Biochemist: The target is an IrrE N-terminal-like domain-containing protein from Nocardia.

Target sequence: MNRQVRAAVDESRLQAILDGIALTPPWTVGEFTTYMSGRLGKQIVLDPWRVHVPSASRCGALWVTEQELVVKYDPARSIRGQRQEIMHEMGHVLLEHRGDDHFEVTDSLLAEGLDVRRVREIMHRRHFDSIAEQEAEWLGTHLAGLSRGRPDDLHGAGHRAASLIELMWR

Starting minibinder: MKKVKFLDPSSGLKQIEMIEEKVAEYKKEGRLDELEEILKEMYSDSPLIKKFFLKVFENYVNQ

Predicted starting complex, target first:
């Protein structure tokens, strides 16, 4: 999709979001996620993918449950790539804190027999009908530039212990 | 277990597309049981997330 999109990203607004971060850079990813957990009142957990995902489907993920926010990232990427991936998801967290679009999975959605084609349409539409992805990328890139160290550094971070599973993708 | 939000829908879409691709590949080789076990482990974080992606898997298996 390519259309004329002028000034879709309000950089002044996004810079104000960054300026509202009460942590002095540079920080580790763990220090930043601990800060955000406190700010949100909900645990953020950095949880690496346990199965190697080899193709164009390599990406982070961000799920919000009743108990925690789970950030998935690919531990096989470079350390810089891992930070970029995590901070992209943190960009979505910063934007959602202000009330925004998302996709919800509920028991009733699953009980009806999932219409996967419709779900794909909804996810595709929210990705392309909102500037949120561009905004999350802007925020994520700037957050990553303020970050250092490894995502699995235990100082200040909640990390889920991962069971190592041999990759079965072929 | 009431609901789970996907705050990054593009990653959800990529996961669905990956599952479609892998179902086609594993079905052709008669290895769908292996793929199912991989997906159960990959999404073991939350019962709702796992159930959602396993239903995506079932959808493509039955096509």
């Amino acid at each position: 999709m390519n259309r004329q999109v002028r000034a879709a990203v309000d950089e002044s607004r996004l810079q104000a979001i960054l300026d509202g971060i009460a942590l002095t850079p540079p920080w580790t990813v763990g220090e930043f996620t601990t800060y955000m957990s406190g700010r949100l009142g909900k645990q953020i957990v950095l949880d690496p993918w346990r199965v190697h995902v080899p193709s164009a489907s390599r990406c982070g993920a961000l799920w919000v449950t009743e108990q925690e926010l789970v950030v998935k990232y690919d531990p096989a990427r470079s350390i810089r790539g891992q930070r970029q991936e995590i901070m992209h998801e943190m960009g979505h967290v910063l934007l959602e804190h202000r009330g925004d679009d998302h996709f919800e999975v509920t028991d009733s959605l699953l009980a009806e027999g999932l219409d996967v084609r419709r779900v794909r349409e909804i996810m595709h539409r929210r990705h392309f009908d909102s500037i949120a992805e561009q905004e999350a990328e802007w925020l994520g890139t700037h957050l990553a530039g303020l970050s250092r160290g490894r995502p699995d550094d235990l100082h200040g971070a909640g990390h889920r212990a991962a069971s190592l599973i041999e990759l079965m993708w072929r | 277990m009431k609901k789970v939000k996907f705050l990054d829908p593009s990653s959800g879409l990529k996961q669905i597309e990956m599952i479609e691709e892998k179902v086609a590949e594993y079905k052709k080789e008669g290895r769908l049981d292996e793929l199912e076990e991989i997906l159960k482990e990959m999404y073991s974080d939350s019962p709702l997330i796992k159930k959602f992606f396993l239903k995506v898997f079932e959808n493509y298996v039955n096509q």

Structural biologist: The structures are models, and every effect on binding is a prediction untested by experiment.

Biochemist: What does S11P do in the binder's first helix?

Structural biologist: It is predicted to diminish binding, so serine stays. Proline keeps target A61 and adds C59 and G60, but binder I16 loses target M123 and binder Y43 loses target W63. Its rigid ring may disturb how the helix sits.

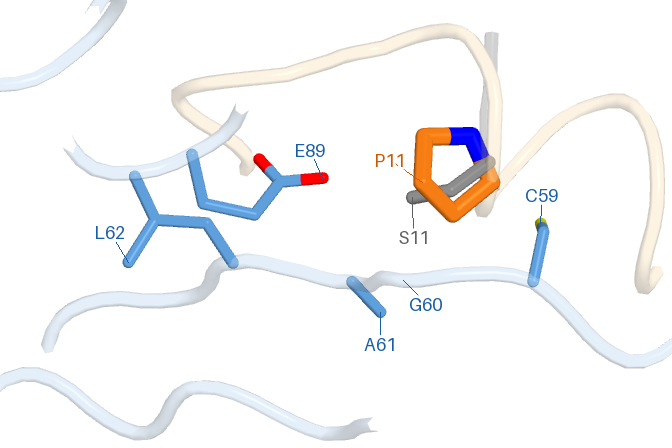
S11P near target C59, G60 and A61, with the old side chain gray, the new one orange and target residues blue. The close-ups each come from a single predicted structure, whose polar contacts are dashed; the discussion ignores those that don't recur across predictions.

Biochemist: And K2I/K14Q?

Structural biologist: That variant scores below the starting design and is dropped. The loop lysine rests against target E66, which isoleucine only grazes, while glutamine in the first helix preserves contact with target C59. Neither substitution can be blamed alone.

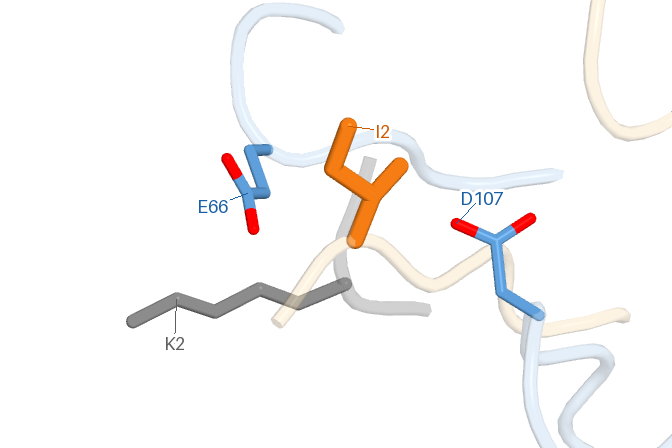
K2I beside target E66 and D107.

Biochemist: What about shortening an acid with E17D?

Structural biologist: Predicted binding hardly changes, so glutamate stays. Aspartate keeps the first helix's salt bridge to target R120, although binder E20 and Y60 lose their links to that arginine.

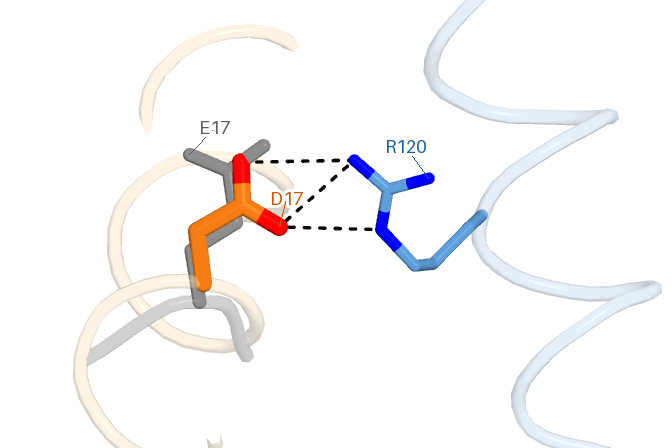
E17D beside target R120.

Biochemist: How does F6I/S10T fare?

Structural biologist: It is predicted to boost binding and becomes the best design so far. In the binder's strand, isoleucine gives up target M123 but retains W63, V105 and the backbone hydrogen bond to F103. In the first helix, threonine adds a hydrogen bond to target H127. That may help, but the substitutions' contributions cannot be separated.

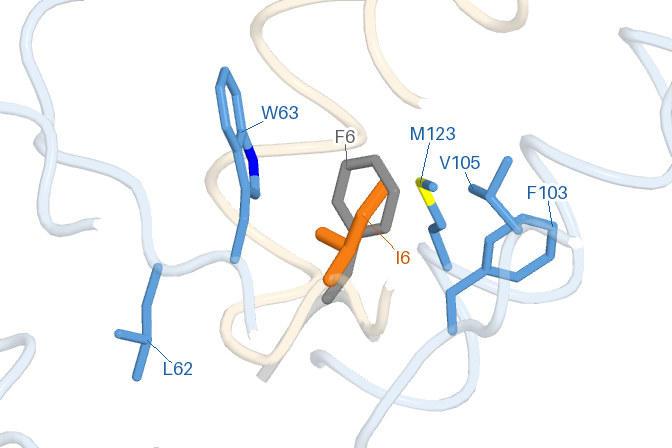
F6I among target W63, F103, V105 and M123.

Biochemist: What does K3R do on that background?

Structural biologist: It scores about level and is not kept. Either positive side chain at this strand position forms a salt bridge with target E104.

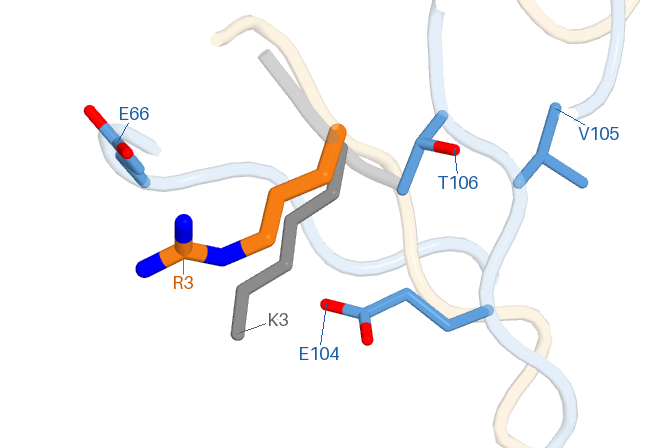
K3R near target E104 and T106.

Biochemist: And P9L, at the start of the first helix?

Structural biologist: It scores above the best design so far and is carried forward. Proline touches target M123 and R126; leucine reaches D101, H102, F103, R126 and H127. The larger hydrophobic side chain probably fills the space between the target's strand and helix better.

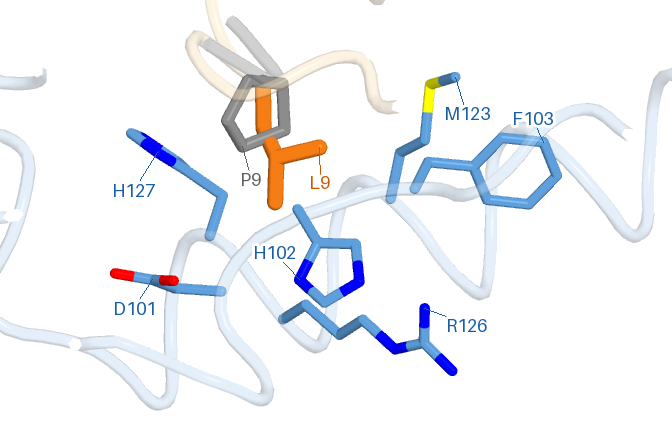
P9L among target D101, H102, F103, R126 and H127.

Biochemist: What happens next door with D8L?

Structural biologist: It is predicted to diminish binding, so aspartate remains. This loop residue lies against target E89 and H92, with E133 nearby, so removing its charge might seem helpful. But leucine relocates to target D101, H102, F103 and M123, and binder L7 loses target V64. The rearrangement may cost more than any relief from repulsion.

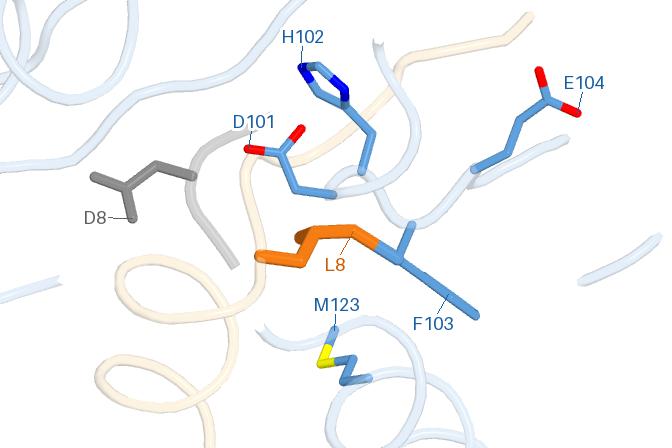
D8L near target H102, F103 and M123, with the old binder laid onto the new pose.

Biochemist: What about F52S in the third helix?

Structural biologist: It scores far below the best design so far and is discarded. Phenylalanine nestles among target F103, V105, L110, L114 and V119. With serine, the binder cannot be placed reliably, probably because a small polar group leaves that hydrophobic patch unfilled.

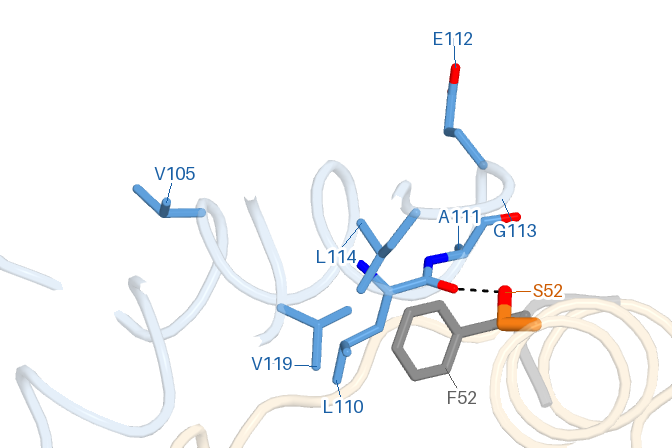
F52S with target V105, L110, L114 and V119.

Biochemist: And V4K/I38F?

Structural biologist: The pair is predicted to diminish binding sharply and is rejected. Valine lies against target W63, T65 and V105, making a backbone hydrogen bond with V105. Lysine instead pairs with target E104, and binder K5 switches its backbone partner from target V64 to V105, suggesting a slipped strand. In the second helix, phenylalanine keeps target W169 but trades V51 for V53 and P54. Either substitution could contribute.

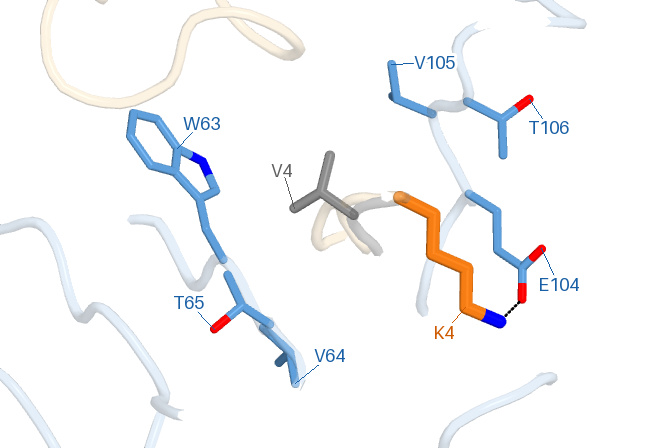
V4K among target W63, T65, E104 and V105.

Biochemist: How does E37N/K55R compare?

Structural biologist: It scores about the same, and neither substitution is retained. Binder position 37 has no persistent target partner either way. Arginine in the third helix keeps target L114 and adds a hydrogen bond to the L110 backbone, without evident benefit.

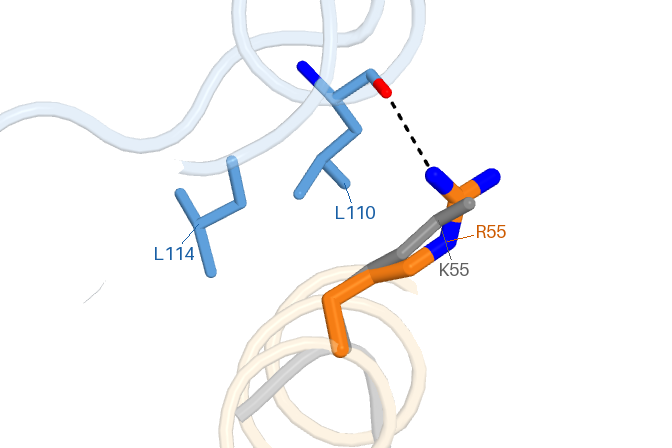
K55R beside target L110 and L114.

Biochemist: What about V56I in the same helix?

Structural biologist: Predicted binding is essentially unchanged, so valine stays. Both side chains touch target V116, and isoleucine also reaches L114, suggesting room for an extra carbon but little need for it.

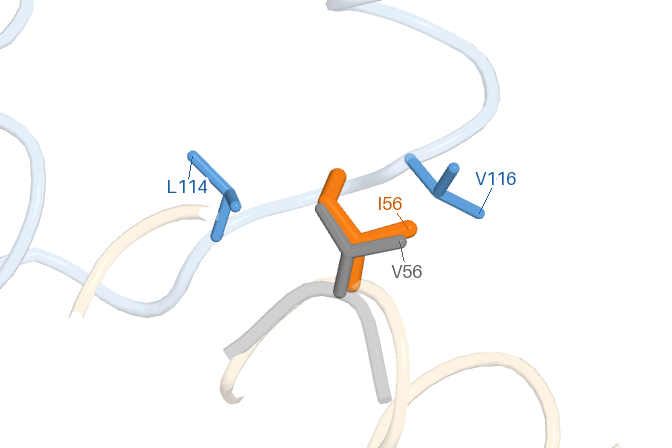
V56I beside target L114 and V116.

Biochemist: And K22I in the first helix?

Structural biologist: It ties, roughly, with the best design so far and is left out. The side chain moves from target W169 to V53, and binder M18 and L35 also lose W169. New contacts, including binder M18 with target A56, may compensate.

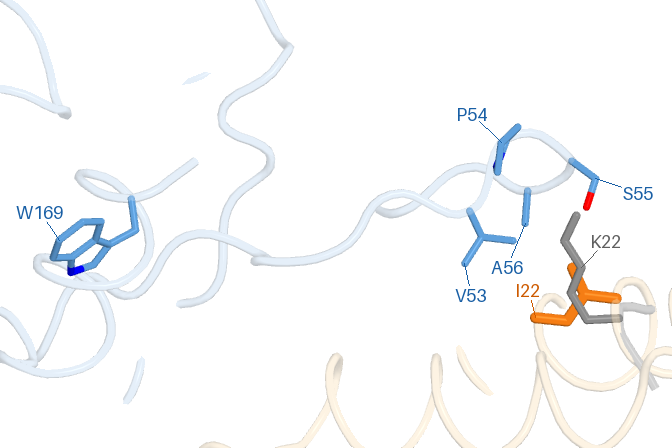
K22I near target V53, A56 and W169.

Biochemist: What happens with I6F/T10S, which restores the original residues?

Structural biologist: It scores about level, so I6 and T10 remain. Phenylalanine regains target M123, while serine loses the hydrogen bond to target H127. The earlier advantage of F6I/S10T may therefore depend on context: binder L9 is now present and itself touches H127.

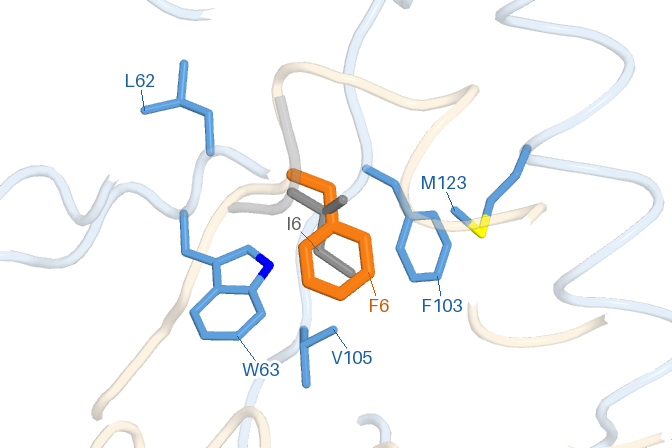
I6F among target W63, F103, V105 and M123.

Biochemist: And V4K by itself?

Structural biologist: It scores far below the best design so far, so valine is kept. Lysine again abandons target W63, T65 and V105 for E104. The binder shifts, its K3 loses the salt bridge to E104, and its K5 loses backbone pairing with target V64. This substitution suffices for a large predicted loss without I38F, probably by unseating the strand.

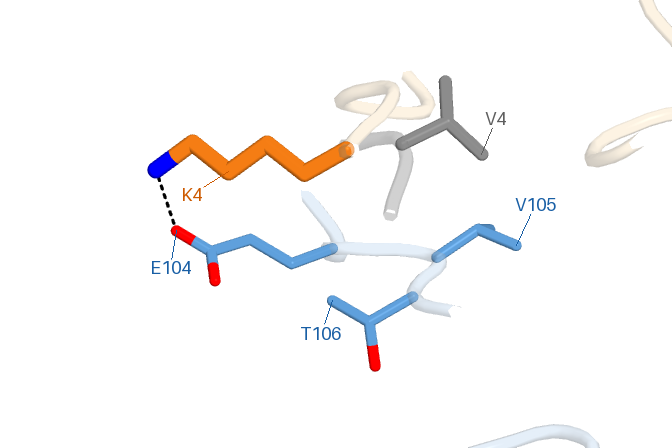
V4K near target E104, V105 and T106, with the old binder laid onto the new pose.

Biochemist: What does S11D/E20D do to the first helix?

Structural biologist: It leaves predicted binding much the same and is not adopted. Binder D11 hydrogen-bonds to the target backbone at A61 instead of G60, but approaches the target's acidic E89. Binder D20 loses the salt bridge to target R120. New hydrogen bonds to target H88 and E133 may offset those costs.

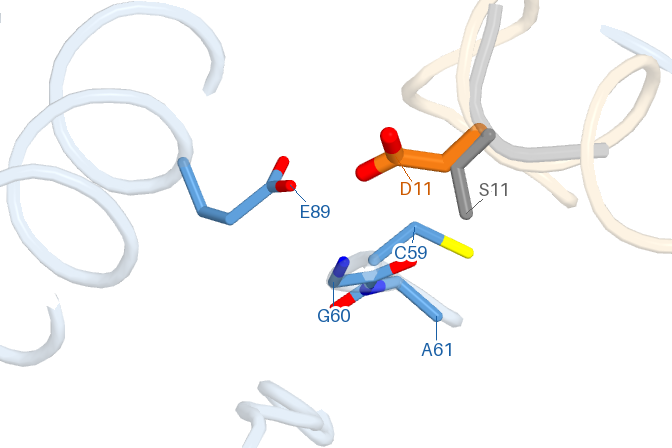
S11D near target G60, A61 and E89.

Biochemist: How about K2N?

Structural biologist: It makes no clear difference to the prediction, and lysine stays. Both residues merely brush target V105, T106 and D107.

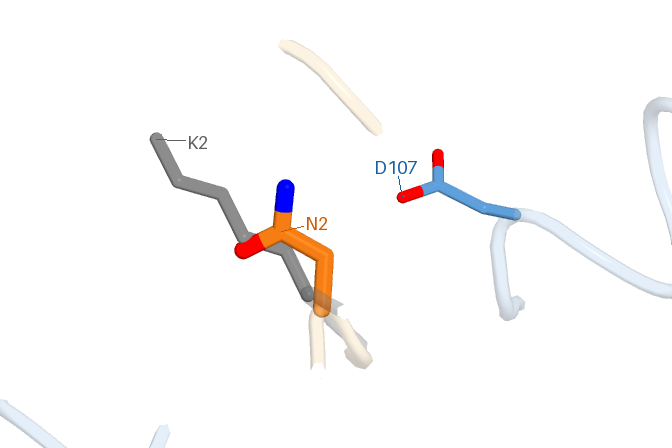
K2N beside target D107.

Biochemist: And R31Q in the second helix?

Structural biologist: The variant scores on a par with the best design so far and is set aside. Arginine hydrogen-bonds to the backbone of target R170, and glutamine also bonds to that residue, so the charge seems dispensable.

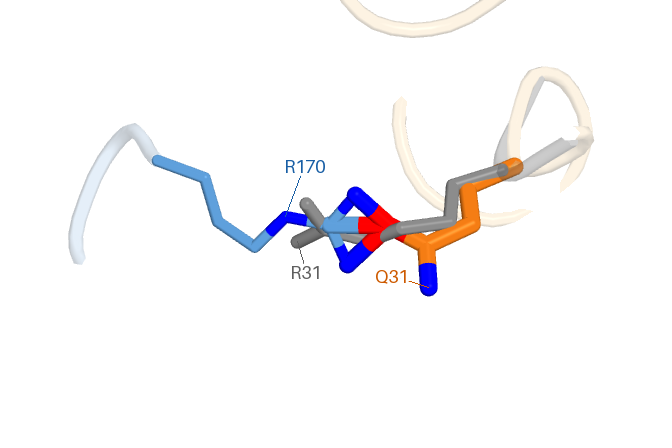
R31Q beside target R170.

Biochemist: What does K2V do?

Structural biologist: Modeled binding holds steady, so it is not kept. Like lysine, valine only skims target V105, T106 and D107. Binder L48 gains contacts with target V105, T106 and L110, to no apparent advantage.

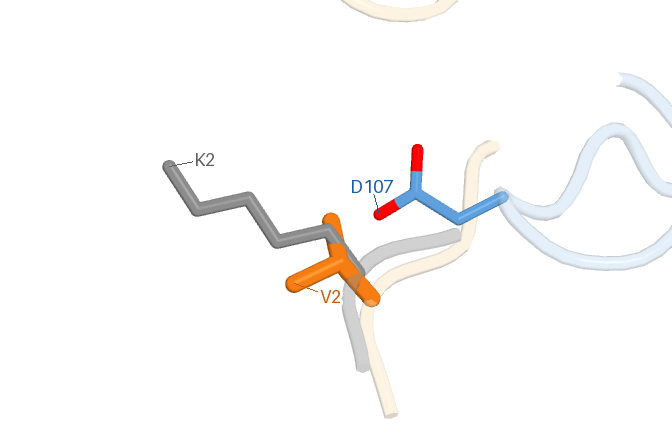
K2V beside target D107.

Biochemist: And L7K, in the loop after the strand?

Structural biologist: It is predicted to boost binding and becomes the best design so far. Lysine keeps the contact and backbone hydrogen bond with target L62, gives up V64 and H102, and forms a salt bridge with D101. That charge pairing plausibly explains the gain, though binder L9 also picks up target M123, and binder I38 reaches target L167.

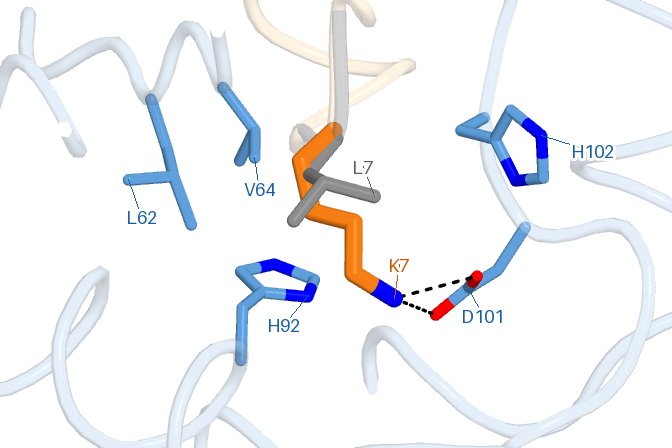
L7K among target L62, V64, D101 and H102.

Biochemist: Which design is best overall?

Structural biologist: The one carrying F6I/L7K/P9L/S10T. It scores far above the start, and its interface is modeled with confidence.

Final sequence: MKKVKIKDLTSGLKQIEMIEEKVAEYKKEGRLDELEEILKEMYSDSPLIKKFFLKVFENYVNQ

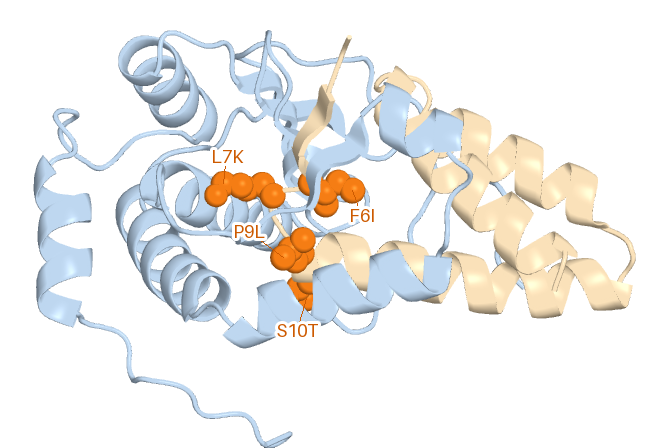
The final complex, with the target pale blue, the binder pale orange and the side chains of F6I/L7K/P9L/S10T as orange spheres.

Biochemist: So what does this target want from a binder?

Structural biologist: The predictions favor a strand and adjoining loop whose backbone pairs with target L62, V64, F103 and V105, with a compact hydrophobic residue at binder position 4. They also favor a large hydrophobic side chain, here F52, against the target patch around V105, L110 and L114. Leucine at binder position 9 and a lysine at 7 that reaches target D101 each improve predicted binding. Position 6 accepts isoleucine or phenylalanine, paired with threonine or serine, respectively, at 10.

The binder's helices also meet target R120, W49 and W169, although some contacts with R120 and W169 can be traded with little effect. The predictions argue against lysine at binder position 4, serine at 52, proline at 11 and leucine at 8. An added contact or salt bridge appears to help only when the strand pairing and hydrophobic anchors stay in place.